Q: The target is methyltransferase type 11 from Flavobacteriaceae: MHRPNPIEIFKTNVEDESTAVRTVNALHENFKNVCANFDLEDCDRILRVESLDGNFLLHEIQQFLNNLNLEVQLIMD

The starting nanobody is: QVQLQESGGGLVQPGGSLRLSCAASGRTLSGYWVSWFRQAPGKEREFVAVAFWGVGRTFYADSVQGRFTVSRDDAKNTVYLQMNSLKPEDTAVYYCAITTPLRRLWEPKYWGQGTQVTVSS

Here is the predicted structure of the unmutated complex.
């Protein structure tokens, strides 16, 4: 049985690098089991959040992003 | 442009230690994540460790957890990989790599040339 690493992709309203960097740093500080990155060249300003240990707390991550006043929308696989 | 040069590789007995260095030129390492990968002959390149910037966080592959430590010296624009309790399975060419929060961790922007580590009884 193969189990891919969970990854969630969000559309965001993040426009600038400084906000992107602060957001990723905040995610890494508060969720020790994830690695995140932005693709700001994508028209949807994509945020990728990848599980490093196979566990994923999607609701907590989405709530955390909302508390940072970011408009995010999960992109389903 | 950033150029990365690894050094510190060599031949060591099982249980021994080595410290690898990754020196950057052309740009400061401030603002960048620095990671280590390795590739054994005939195998795919695999992730070893990453030092995130801006937070006090590191992350290690399961196979090296507890034996390897990443650190940095900002004055020398250099990142280190301290490798302890080395095993024959650690034999590989070790590469340092740089990425940012705007790229996936497994898709580094810059790679070094590599340094050989050989662990042999």
């Amino acid at each position: 049985m193969h189990r891919p690493n969970p990854i969630e992709i969000f559309k965001t309203n993040v426009e600038d690098e400084s906000t992107a960097v602060r957001t990723v740093n905040a995610l890494h500080e508060n969720f020790k089991n994830v690695c995140a990155n932005f693709d700001l060249e994508d028209c949807d300003r994509i945020l990728r959040v990848e599980s490093l240990d196979g566990n994923f707390l999607l609701h907590e991550i989405q709530q955390f992003l909302n508390n940072l006043n970011l408009e995010v929308q999960l992109i389903m696989d | 442009q950033v150029q990365l040069q690894e050094s510190g590789g060599g031949l060591v007995q099982p249980g021994g230690s080595l410290r690898l260095s990754c020196a950057a030129s052309g740009r400061t390492l401030s603002g960048y994540w620095v990671s280590w990968f390795r590739q054994a002959p005939g195998k795919e390149r695999e992730f070893v460790a990453v030092a995130f910037w801006g937070v006090g966080r590191t992350f290690y592959a399961d196979s090296v957890q507890g034996r390897f430590t990443v650190s940095r010296d900002d004055a020398k624009n250099t990142v280190y990989l301290q490798m302890n309790s080395l095993k024959p399975e650690d034999t590989a060419v070790y590469y340092c790599a740089i990425t940012t929060p705007l790229r996936r961790l497994w898709e580094p922007k810059y790679w070094g040339q590599g340094t050989q580590v050989t662990v042999s009884s």

Every structure and outcome here is a model's prediction rather than a measurement.

The first step is Val55Pro/Arg57Thr/Leu102Tyr. In CDR2, Val55 touches target Asn25 and Glu29, while Arg57 lies against target His28 and Lys32 and hydrogen-bonds to the backbone of Lys32 and Val34. In CDR3, Leu102 meets target Glu17 and Leu40. What happens?

A: The variant scores below the start, which remains the incumbent, the best design so far. No reliable pose emerges. Proline may strain the loop, or threonine may not reach the target backbone, but the edits cannot be separated.

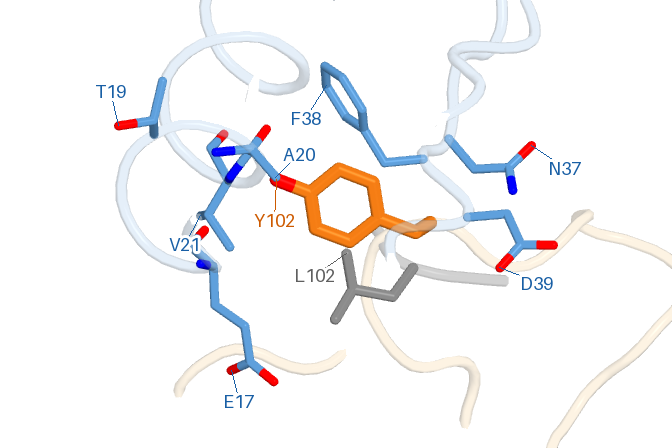
Leu102Tyr is laid onto the earlier pose, with the old side chain gray, the new one orange, and target residues including Glu17, Val21 and Phe38 blue. Dashes in these pictures mark polar contacts in a single prediction; the text goes by what most predictions agree on, which may be fewer bonds.

Q: What about Val55Ala/Leu105Arg? Val55 touches target Asn25 and Glu29, and Leu105 in CDR3 rests on target Cys35.

A: The pair is predicted to be harmful, and its placement is uncertain. Trimming one nonpolar contact and putting a charge into another could both cost packing.

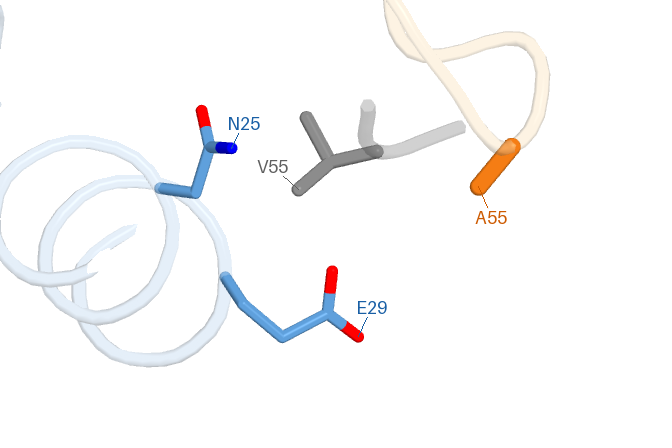
Val55Ala is overlaid on the earlier pose beside target Asn25 and Glu29.

Q: Glu107Arg reverses a CDR3 charge that has no consistent target contact. How does it fare?

A: It scores below the incumbent. With no dependable pose, the contacts offer no explanation.

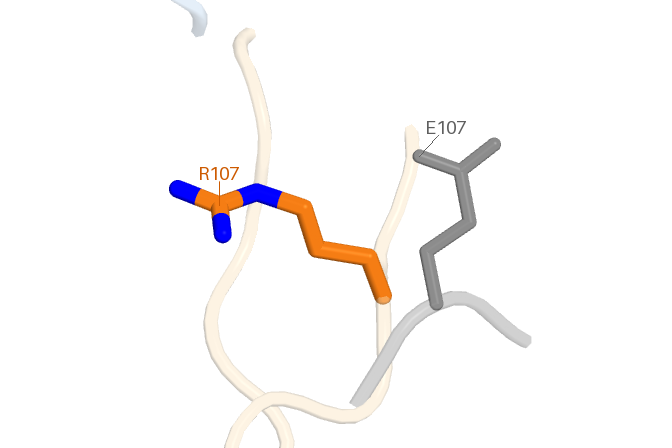
Glu107Arg is placed on the earlier pose, with no target residue near enough to draw.

Q: Next is Trp33Tyr/Leu102Ile. Trp33 in CDR1 lies against target Val24 and His28, and Leu102 against target Glu17 and Leu40.

A: This is expected to be a weaker binder. Its position is unresolved, though either change of shape might disturb the fit.

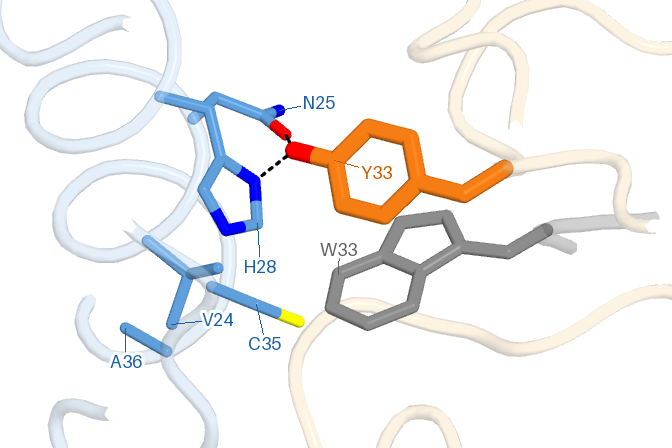
Trp33Tyr appears with target Val24, His28 and Cys35.

Q: And Leu102Phe/Arg103Thr/Arg104Gln, all in CDR3? Leu102 meets target Glu17 and Leu40, Arg103 grazes target Asn37 and Phe38, and Arg104 lies against target Arg48 while forming a salt bridge with Glu50.

A: This step is predicted to be advantageous and becomes the incumbent. Phe102 keeps leucine's partners and adds target Ala20, Val21 and Phe38. Thr103 brushes target Asn37, and Gln104 stays on target Arg48 without the salt bridge. Binder Arg57 loses its packing with target His28 and its bond to Val34. The ring plausibly fills a hydrophobic patch, and glutamine may ease repulsion from target Arg48, but no single edit can take the credit.

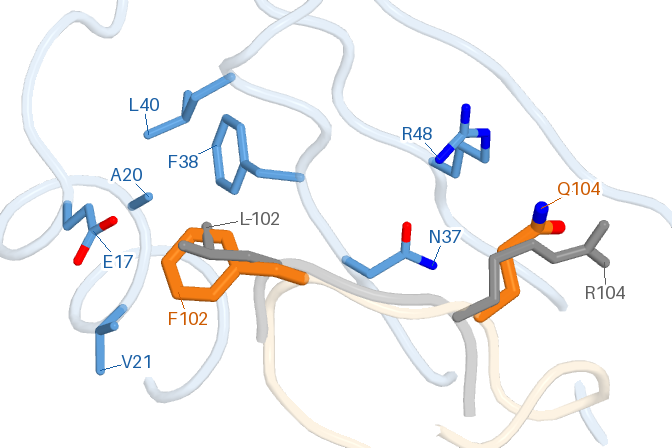
Leu102Phe/Arg104Gln is shown with target Ala20, Val21, Phe38, Leu40 and Arg48.

Q: What does Trp106Leu do? This CDR3 tryptophan leans on target Arg3.

A: It is predicted to be tolerated, scoring about level, so the incumbent stays. Leu106 only skims target Glu50, suggesting that the large ring is dispensable.

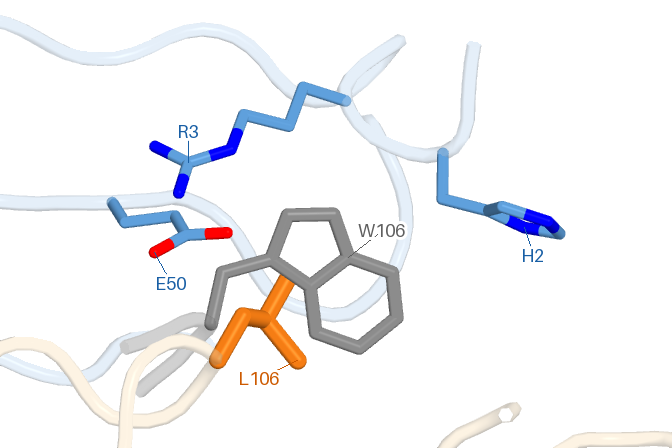
Trp106Leu is drawn with target His2, Arg3 and Glu50.

Q: How about Pro101Lys? Pro101 in CDR3 sits on target Val21 and Val24, and its backbone hydrogen-bonds to that of target Phe38.

A: It is predicted to be severely damaging. No convincing pose remains. Proline's compact, rigid ring probably suits the valines and holds the backbone in place, as a flexible, charged lysine would not.

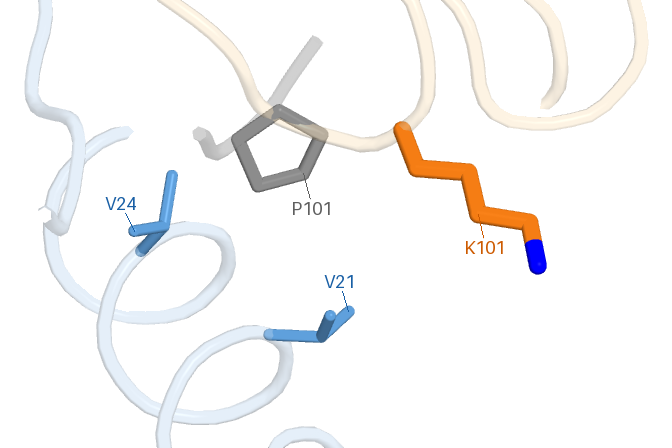
Pro101Lys is superimposed on the earlier pose near target Val21 and Val24.

Q: Consider Phe102Leu/Trp106Phe. Phe102 contacts target Glu17, Ala20, Val21, Phe38 and Leu40, while Trp106 touches target Arg3.

A: The pair scores below the incumbent. Leu102 retains only target Glu17 and Leu40, Phe106 meets target Glu50 and Leu52, and binder Arg57 regains its packing with target His28 and bond to Val34. Thinner packing at 102 is a likely cause, though it is not isolated.

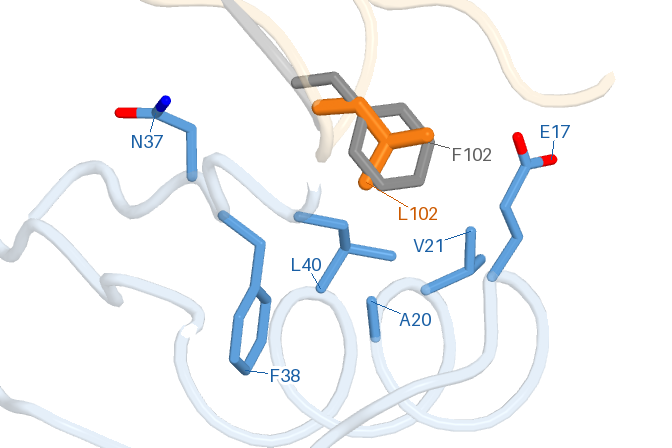
Phe102Leu is seen among target Glu17, Ala20, Val21, Phe38 and Leu40.

Q: What of Trp33Asp/Phe52Tyr/Thr103Gly? Trp33 and CDR2's Phe52 both touch target His28 and Cys35, Trp33 also reaches target Val24, and Thr103 brushes target Asn37.

A: A weaker binder is expected, with no trustworthy placement. A charge near nonpolar surface, an added hydroxyl or a looser loop could each contribute.

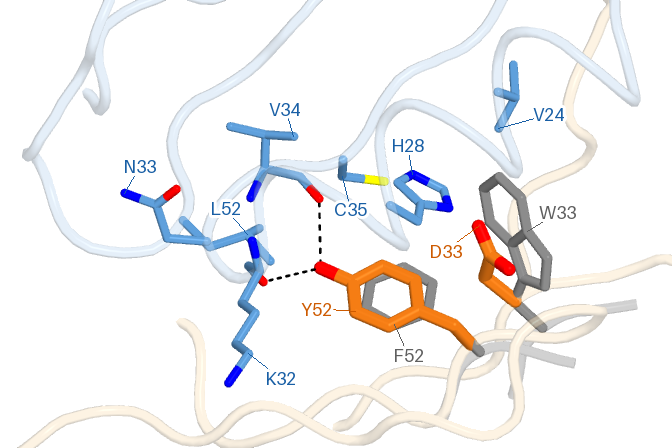
Trp33Asp/Phe52Tyr appears beside target Val24, His28 and Cys35.

Q: And Arg57Asp? Arg57 now hydrogen-bonds to the backbone of target His28 and lies against target Lys32, another positive charge.

A: The edit is predicted to be harmless but brings no gain, so it is not kept. Asp57 still touches target Lys32, and binder Phe52 picks up target Leu52. Relief of repulsion may offset the lost hydrogen bond.

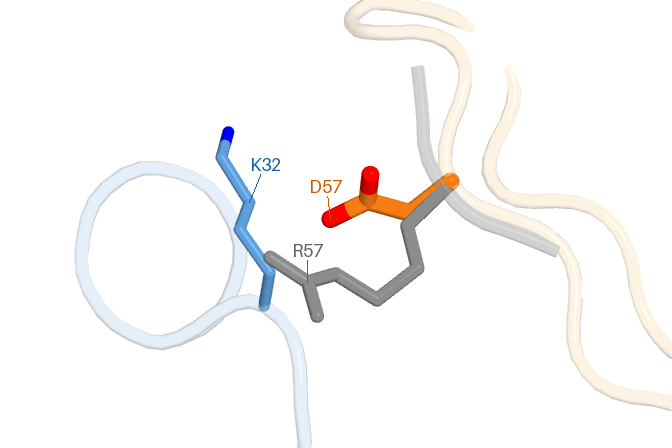
Arg57Asp is shown by target Lys32, with the old binder laid onto the new pose.

Q: Next is Val55Ile/Arg57Ser/Pro101Lys. Val55 grazes target Asn25 and Glu29, Arg57 meets target His28 and Lys32, and Pro101 engages target Val21, Val24 and Phe38.

A: It scores far below the incumbent and has no reliable pose. Pro101Lys alone does similar damage, so it could account for this.

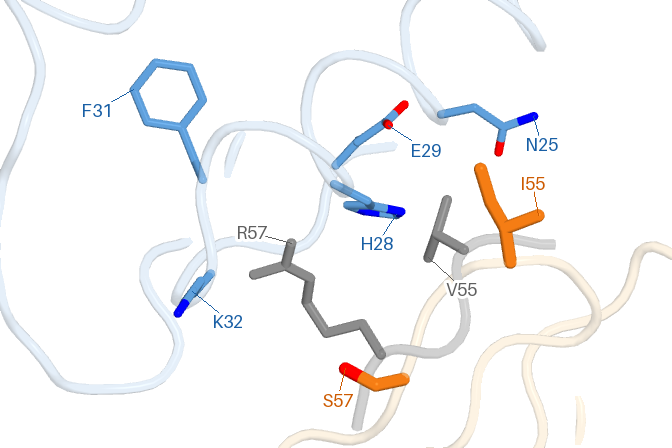
Val55Ile/Arg57Ser is overlaid on the earlier pose near target Asn25, His28, Glu29 and Lys32.

Q: What happens with Trp33His/Trp106Leu? Trp33 covers target Val24, His28 and Cys35, and Trp106 rests on target Arg3.

A: This is expected to be a much stronger binder, and it becomes the incumbent. His33 touches only target His28, while Leu106 meets target Asn5 and Leu52. Since Trp106Leu alone changes little, His33 appears decisive, by itself or together with Leu106. Smaller side chains may let the binder settle differently, but histidine's reduced contacts do not explain the gain.

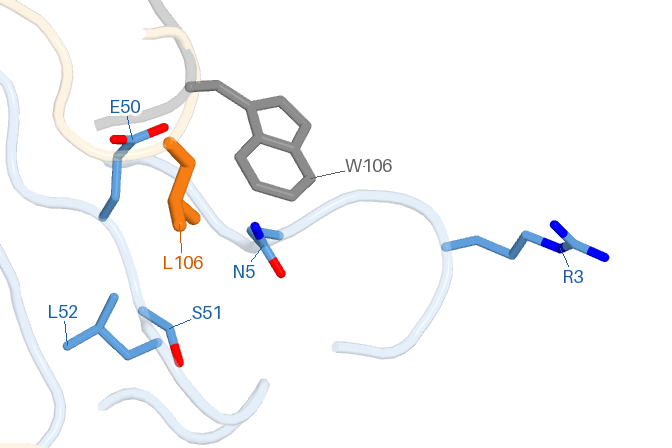
Trp106Leu is drawn with target Arg3, Asn5, Glu50 and Leu52.

Q: And Val55Thr, where valine touches target Asn25?

A: It scores about level with the incumbent and is not carried forward. Threonine keeps that contact, probably because its branched shape resembles valine's.

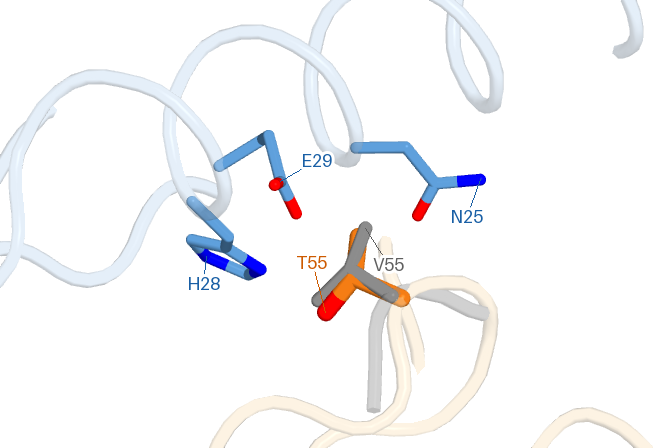
Val55Thr appears with target Asn25, His28 and Glu29.

Q: How does Phe52Tyr/Phe59Thr/Phe102Leu fare? Phe52 touches target His28 and Cys35, and Phe59 in CDR2 spans target Lys32, Asn33, Leu52 and Asp53. Phe102 occupies the patch around target Val21 and Phe38.

A: The step is predicted to be very harmful, leaving the pose undetermined. Removing two broadly contacting rings is a plausible cause, although the hydroxyl at 52 may also matter.

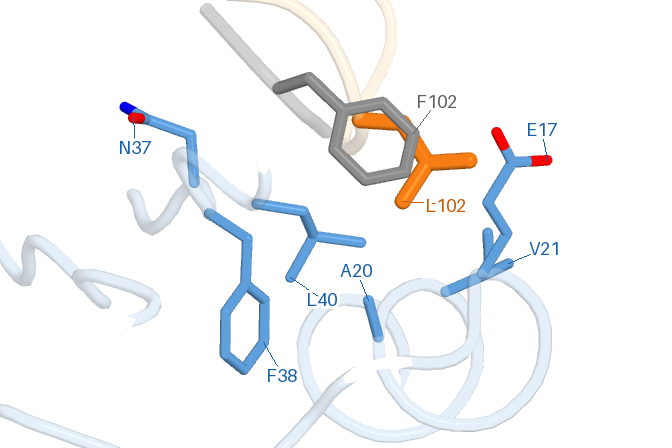
Phe102Leu is shown against target Ala20, Val21, Phe38 and Leu40.

Q: What about Val55Glu/Leu106Thr? Val55 meets target Asn25, and Leu106 meets target Asn5 and Leu52.

A: A much weaker binder is expected. Glu55 merely grazes target His28, Thr106 hardly reaches target Glu50, and binder Phe59 loses target Asn33. Both edited sites give up packing, so either may be responsible.

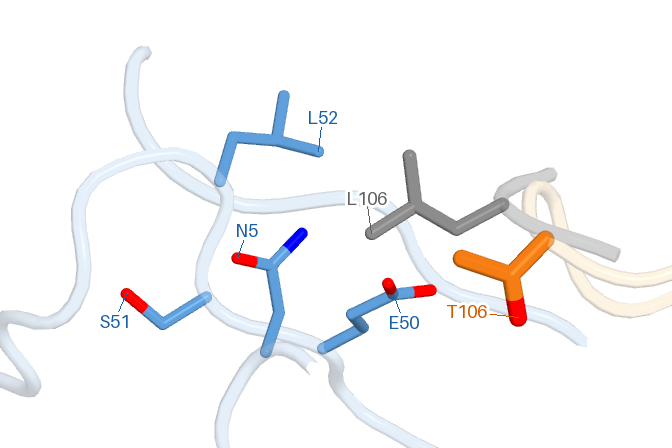
Leu106Thr is seen with target Asn5, Glu50 and Leu52.

Q: What does Glu107Arg do in this incumbent? Glu107 again has no consistent target partner.

A: Here it is predicted to be helpful, and it is kept. Arg107 forms a salt bridge with target Glu50, while binder Phe52 loses target Cys35 and binder Leu106 loses target Asn5. The same edit hurts the starting design, so context matters. Perhaps Arg104Gln leaves target Glu50 free for a new partner, or Leu106 makes room.

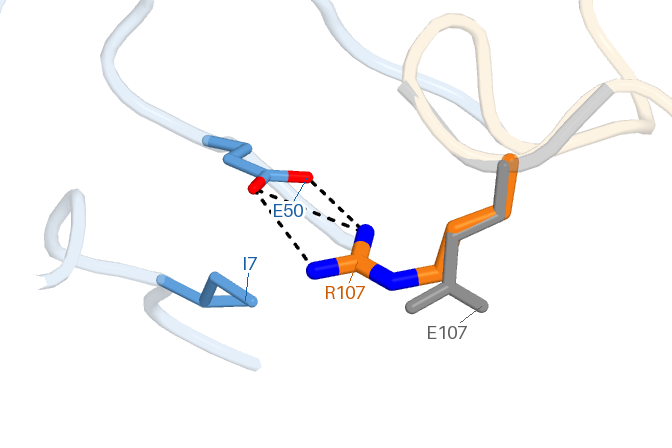
Glu107Arg is drawn with target Ile7 and Glu50.

Q: And Phe59Met/Leu106Asn? Phe59 spans target Lys32, Asn33, Leu52 and Asp53, while Leu106 lies on target Glu50 and Leu52.

A: The pair scores far below the incumbent. Met59 trades target Asp53 for Val34, Asn106 makes no lasting contact, and binder Arg107 loses its salt bridge, though binder Phe52 regains target Cys35. Polar asparagine may unseat this end of CDR3, but losing the ring at 59 could also count.

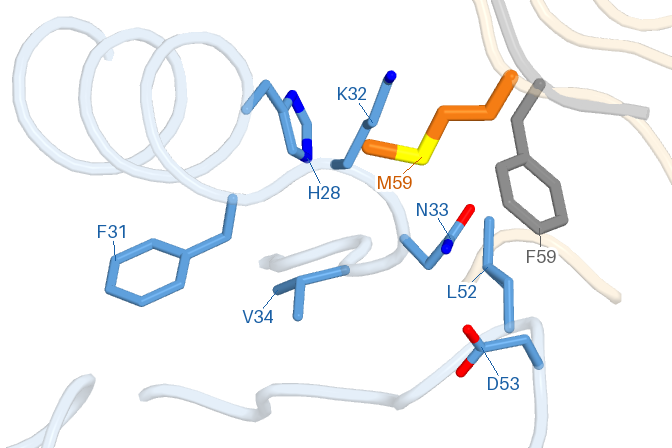
Phe59Met appears among target Lys32, Asn33, Val34, Leu52 and Asp53.

Q: Which design is best overall?

A: The one carrying Trp33His/Leu102Phe/Arg103Thr/Arg104Gln/Trp106Leu/Glu107Arg scores far above the start and has a confidently predicted interface. Its sequence is: QVQLQESGGGLVQPGGSLRLSCAASGRTLSGYHVSWFRQAPGKEREFVAVAFWGVGRTFYADSVQGRFTVSRDDAKNTVYLQMNSLKPEDTAVYYCAITTPFTQLLRPKYWGQGTQVTVSS

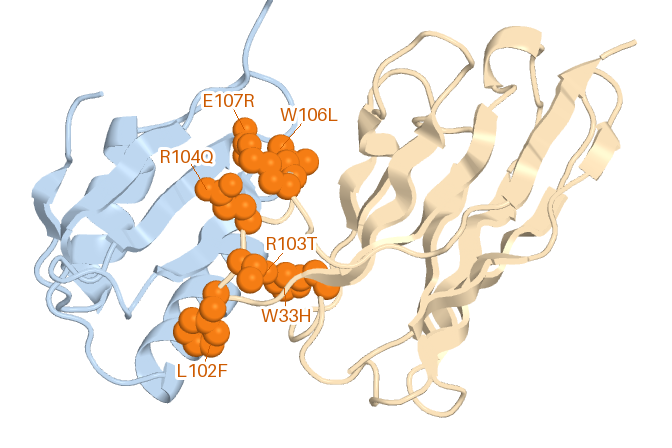
The whole complex shows the target in pale blue, the binder in pale orange and the side chains changed from the start as orange spheres.

Q: What does this target want from a binder?

A: The predictions favor a nonpolar CDR3 anchor, with Pro101 on target Val21 and Val24 and bonded to the backbone of Phe38, and Phe102 filling the neighboring patch. Binder Leu105 covers target Cys35, and Leu106 covers target Glu50 and Leu52. Beside them, the favored design hydrogen-bonds neutral Gln104 to target Arg48 and pairs positive Arg107 with target Glu50, a benefit that depends on the other edits.

Outside CDR3, the predictions favor histidine at 33, at least alongside Leu106. It joins binder Phe52 against target His28, with aromatic Phe59 across target Lys32 and Leu52. Binder position 55 accepts valine or threonine, and 57 tolerates a charge reversal.

The clearest thing to avoid is lysine at 101. Small polar residues at 106, charges at 33, 55 or 105, and loss of the rings at 59 or 102 also look unfavorable, though that evidence comes only from combined edits.